Side-chain changes in a nanobody against a Brocadiales nucleotidyltransferase domain

The target was a polymerase beta nucleotidyltransferase domain-containing protein from Candidatus Brocadiales, possibly just one domain of it. The site was a largely hydrophobic patch of helices and strands with charged residues around it.

Target sequence: MDIQNIIREIKRANEVEERRIKDRIAQAIKEVERLKVDFLNIDKDMEKMVLFGSLAEINIESVYFDIDIAVKSKKYYQLVRRALQSDFKVDVVDLDSIHERIKKNIIEKGMIVYEKREG

Starting nanobody: QVQLVESGGGLVQAGASLRLSCAASGSVSKYLNSDMGWYRQAPGKQRELVAAIHWLLGEENYADSVKGRFTISRDRAKNMVYLQMNSLKPEDTAVYYCNFLATLFADDEESWGQGTQVTVSS

All structures and binding effects described here, however plausible, were computed rather than measured. Residues are numbered sequentially along each chain, not by an antibody scheme, and substitutions always refer to the binder.

At the start, CDR1 residues K30, Y31 and L32 lay along the target strand around I112, while N33 touched target E33. In CDR2, L56 and L57 met a patch around target I29. In CDR3, E109 formed a salt bridge with target R117.

1. Carrying Y31D, the binder was predicted to interact more weakly than the starting design. Y31 had packed on target I112, and the variant had no reliable pose. A short, charged aspartate was probably a poor substitute for a ring against that hydrophobic side chain.

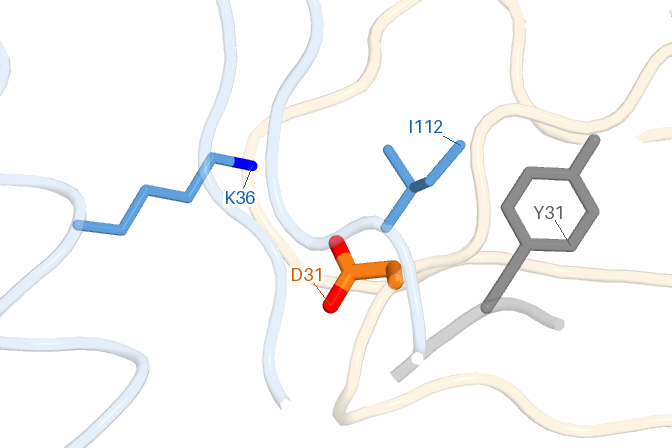
Y31D near target K36 and I112, with the old side chain gray, the new one orange and target residues blue. Throughout, dashed lines are the polar contacts of just the one model drawn; the text goes by what most predictions agree on, which may be fewer bonds.

2. If L57W+L104I were made, binding would probably be compromised. L57 had rested on target A26 and I29, while L104 in CDR3 only grazed K36 and the I112–Y114 strand. Tryptophan may have been too bulky, but without a dependable pose neither substitution could be singled out.

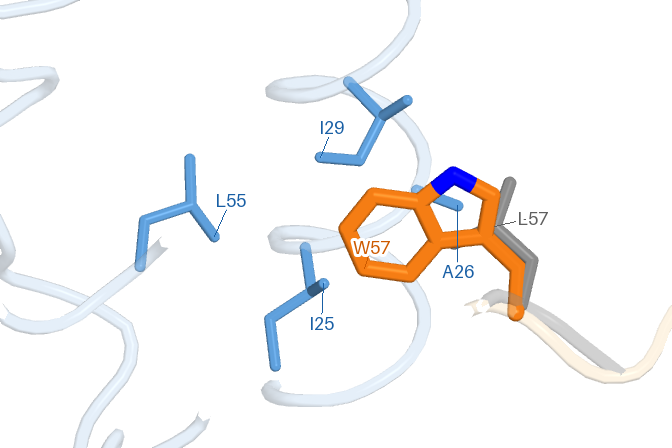
L57W, laid onto the earlier design's pose, with target I25, A26, I29 and L55.

3. With L57H, the binder likely ranked below the starting design. Its placement became uncertain, suggesting that the nonpolar surface of target A26 and I29 suited leucine better than a polar ring.

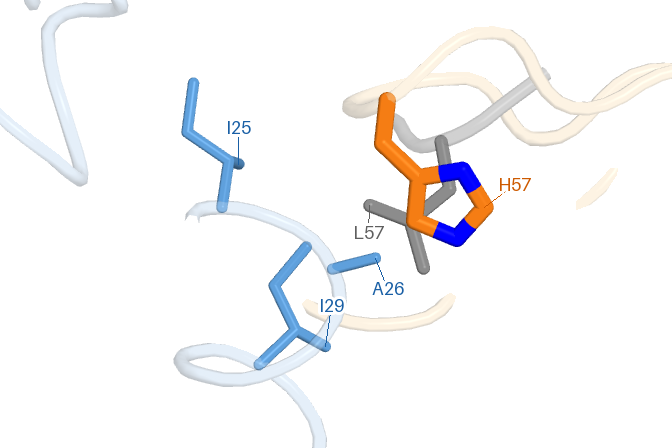
L57H with target I25, A26 and I29.

4. Carrying Y31W+L57D, the binder formed a weaker predicted interaction than the starting design, with no convincing pose. One substitution enlarged the ring that had lain on target I112, and the other introduced a charge where leucine had met A26 and I29. Either could have been responsible.

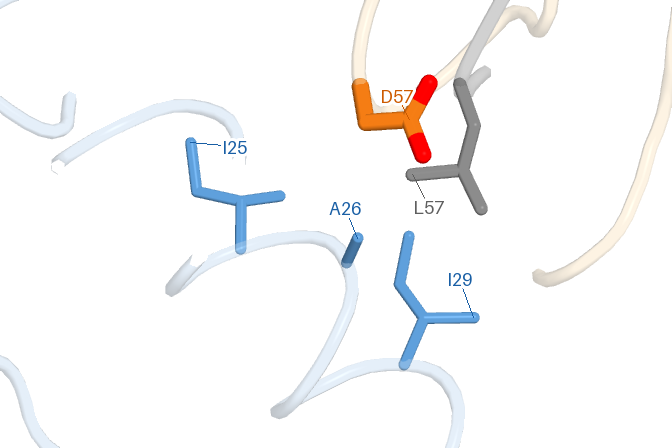
L57D with target I25, A26 and I29.

5. Making S29G+H54Y was expected to improve binding, and both were kept. In CDR1, G29 brushed target M111 just as serine had. In CDR2, Y54 lightly touched target I29, whereas histidine had lacked a steady contact. Binder N33 also gained a hydrogen bond to target E33. The loops may have settled differently, though the contribution of each substitution was unresolved.

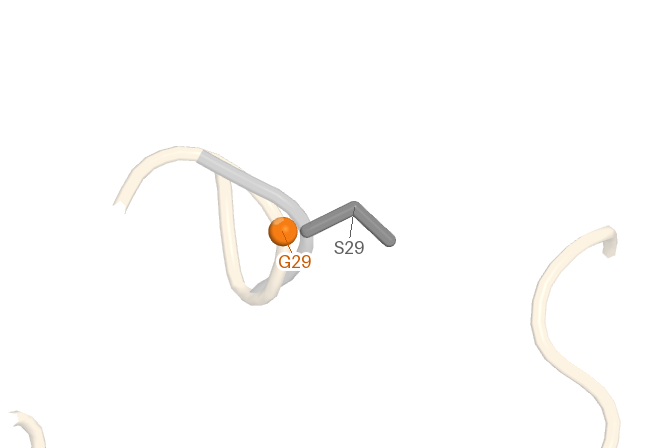
S29G, with no target residue close enough to be drawn.

6. With K30H+D107S, the binder likely ranked below the best design so far. H30 retained the packing and backbone pairing with target I112 but lost lysine's hydrogen bond to the backbone of target I107. In CDR3, S107 only skimmed target R117, on which aspartate had packed. Lysine's reach, aspartate's complementary charge or both may have mattered.

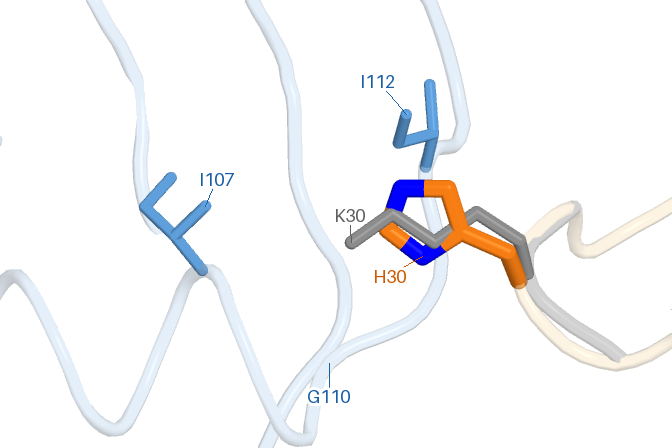
K30H with target I107, G110 and I112.

7. Carrying L56Y, the binder formed a stronger predicted interaction than the best design so far, and the substitution was retained. Leucine had packed on target I29, I58 and M111. Tyrosine covered I25, I29 and M111 and hydrogen-bonded to the backbone of target L55. Its ring plausibly filled the hydrophobic patch while its hydroxyl reached a polar partner. Binder L32 also gained packing on target L51, and binder R76 on target I58.

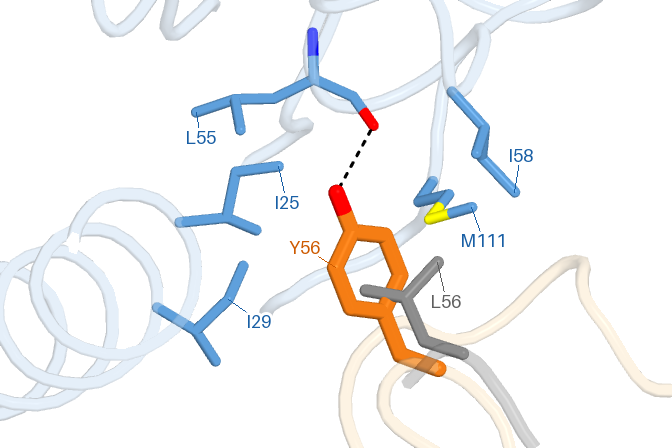
L56Y with target I25, I29, L55, I58 and M111.

8. Making L104A was expected to improve binding, and it was carried forward. Leucine had only grazed target I112, V113 and E115, whereas alanine packed on I112 and formed a backbone-to-backbone hydrogen bond with E115. Binder F105 shifted from target L40 and Y114 to E115. The smaller side chain probably let CDR3 approach the strand more closely.

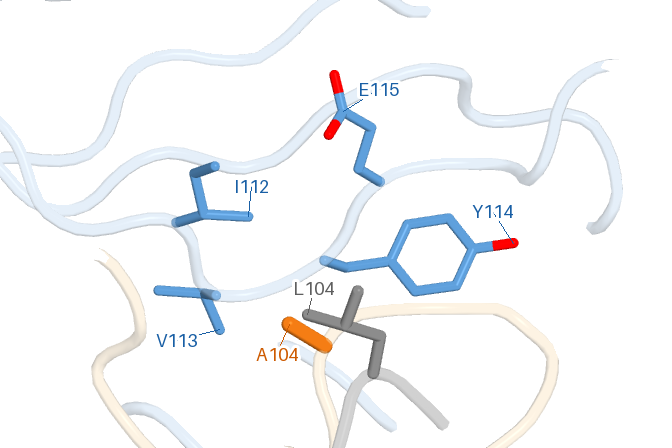
L104A with target I112, V113, Y114 and E115.

9. With K30M+L57V, the binder likely ranked far below the best design so far. Methionine preserved the contacts with target I112 but, lacking an amino group, lost the hydrogen bonds to the backbone of target I107, E108 and G110. The shorter V57 merely brushed target A26 and I29, where leucine had packed on A26. Both losses may have contributed.

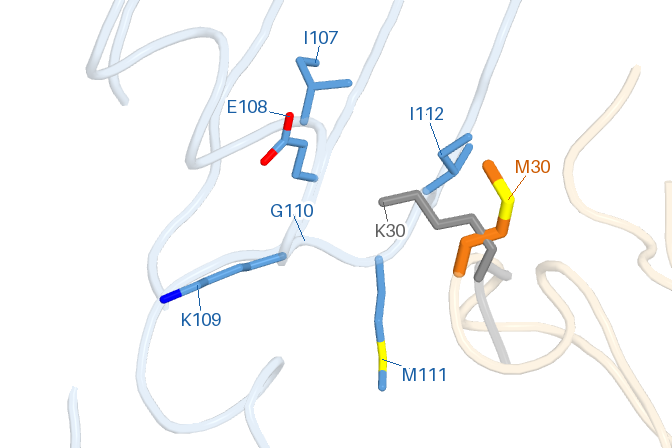
K30M with target I107, E108, K109, G110, M111 and I112.

10. Carrying Y56S+F105Y, the binder was predicted to interact far more weakly than the best design so far, and no reliable pose emerged. Y56 had by then spanned target I25, I29, L55, I58 and M111, a surface that serine probably could not cover. The effect of adding a hydroxyl to F105, which had packed on target E115, could not be separated out.

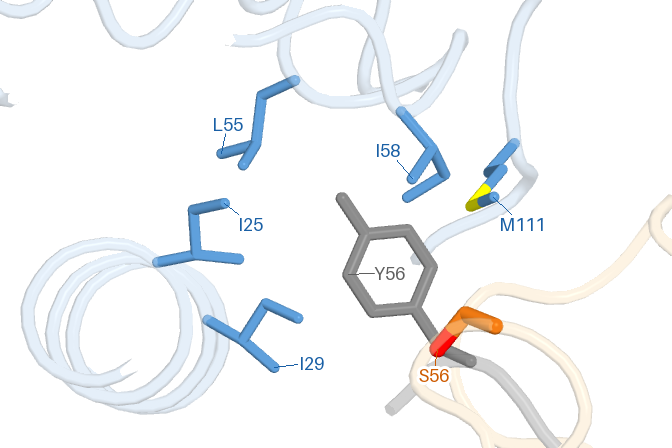
Y56S with target I25, I29, L55, I58 and M111.

11. If Y31I+N33H were made, binding would probably be severely compromised. Y31 had packed on target I112, and N33 had hydrogen-bonded to target E33. Isoleucine remained hydrophobic and histidine could still donate a hydrogen bond, so shape may have been the problem, but the variant's placement was too uncertain to tell.

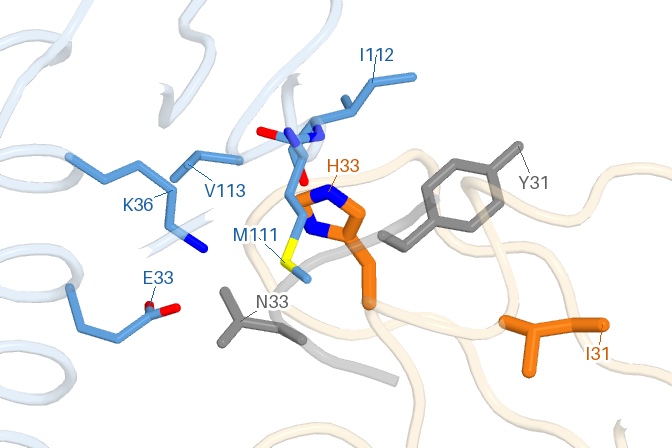
N33H and Y31I, laid onto the earlier design's pose, with target E33, K36, M111, I112 and V113.

12. With D108P, the binder likely ranked below the best design so far. This CDR3 aspartate had lightly touched target R117, and proline made no steady contact. So small a contact explained little, although removing a negative charge near arginine or constraining the loop might have mattered.

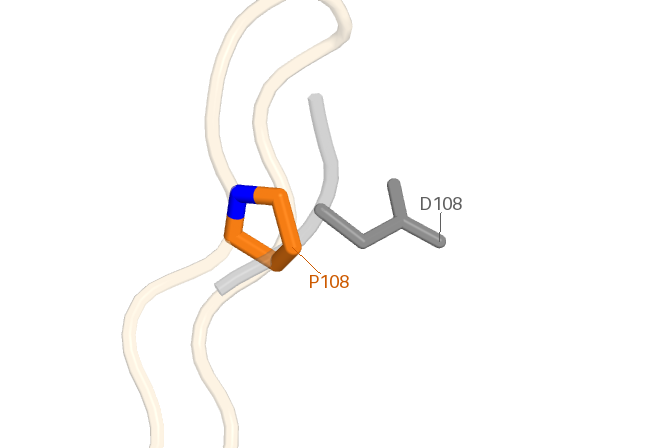
D108P, with no target residue close enough to be drawn.

13. Carrying Y56Q+E59D, the binder formed a weaker predicted interaction than the best design so far. Glutamine kept only the packing on target M111 and lost the hydrogen bond to L55, although binder L57 regained target I29. Neither residue at CDR2 position 59 made steady contact, so the missing ring was the likelier cause.

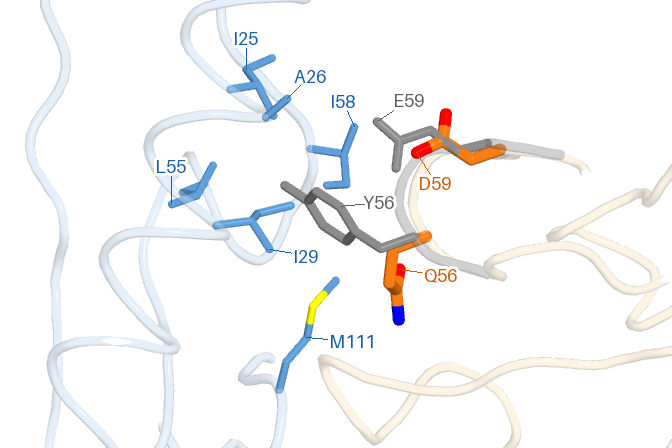
Y56Q and E59D with target I25, A26, I29, L55, I58 and M111.

14. Making Y31D+Y56A was expected to compromise binding severely. The pair removed the rings that had covered target I112 and the patch around I29, and left no dependable pose. Y31D had already been unfavorable alone, and alanine probably added to the loss by leaving that patch uncovered.

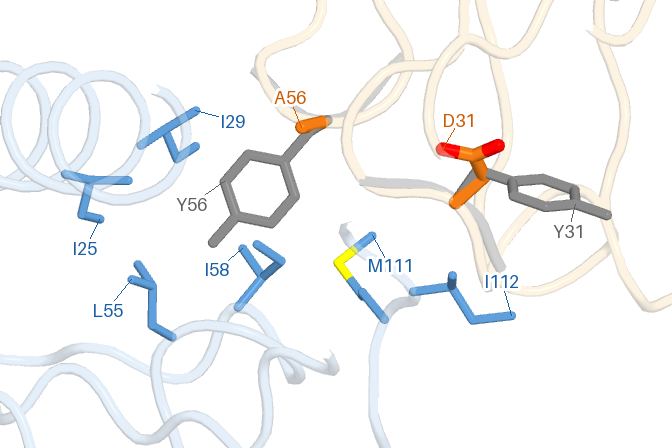
Y56A and Y31D with target I25, I29, L55, I58, M111 and I112.

15. With K30Q+D108S, the binder likely ranked far below the best design so far. Glutamine held on to target I112 but did not reproduce lysine's hydrogen bonds to I107, E108 and G110. Serine lost the faint contact with target R117. The target's backbone carbonyls seemed to favor a long, positively charged donor, although K30 was never changed alone.

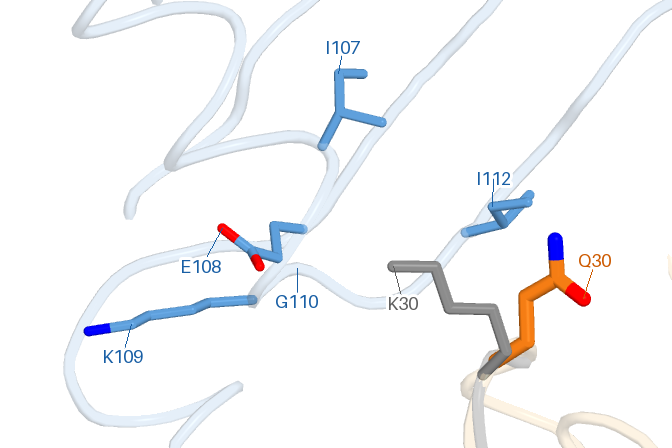
K30Q with target I107, E108, K109, G110 and I112.

16. Carrying Y56I, the binder was predicted to interact more weakly than the best design so far. Of tyrosine's contacts, isoleucine kept only target M111, while binder L57 again picked up target I29. Hydrophobicity alone appeared insufficient without tyrosine's reach and its hydrogen bond to target L55.

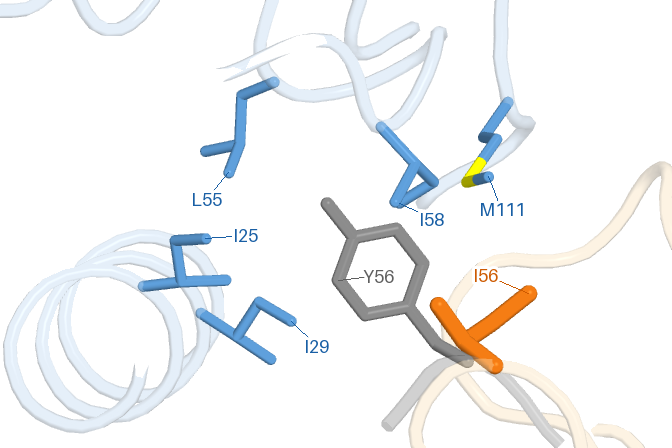
Y56I with target I25, I29, L55, I58 and M111.

17. Making A102V+T103G in CDR3 was expected to improve binding, and both were kept. Neither residue at position 102 touched the target steadily. T103 had grazed target K36 and V113, whereas glycine hydrogen-bonded to K36 through its backbone. Glycine's flexibility may have allowed this, though an indirect role for valine remained possible.

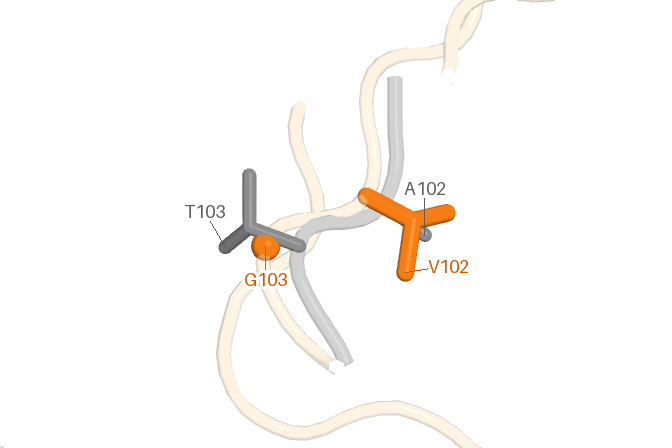
T103G and A102V, with no target residue close enough to be drawn.

The best design overall carried S29G+H54Y+L56Y+A102V+T103G+L104A. It was predicted to bind far better than the start, with a confidently modelled interface.

Final nanobody: QVQLVESGGGLVQAGASLRLSCAASGSVGKYLNSDMGWYRQAPGKQRELVAAIYWYLGEENYADSVKGRFTISRDRAKNMVYLQMNSLKPEDTAVYYCNFLVGAFADDEESWGQGTQVTVSS

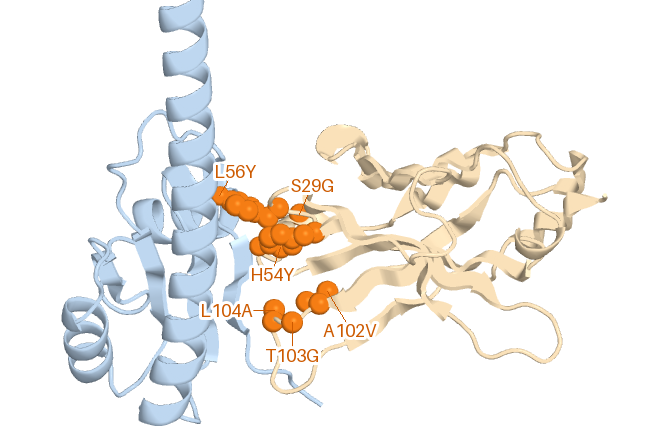
The whole final complex, with the target pale blue, the binder pale orange and the side chains that differ from the start as orange spheres.

For this target, the predictions favored a CDR1 paired with the strand at target I112. Lysine at binder position 30 reached the backbone of target I107, E108 and G110, tyrosine at 31 covered I112, and leucine at 32, which was never varied, sat among target I29, V32, L51, M111 and V113. In CDR2, they favored tyrosine at 56, combining broad packing with a hydrogen bond to target L55, and leucine at 57 against target A26. In CDR3, they favored small residues at 103 and 104, whose backbones bonded to target K36 and E115, with F105 packing on E115 and R117 and acidic residues near R117, including the salt-bridging E109.

The predictions argued against smaller or non-aromatic residues at 56, aspartate at 31, histidine at 57 and proline at 108. Other replacements at 31 and 57, and any loss of lysine at 30, also looked unfavorable, although that evidence came only from paired substitutions.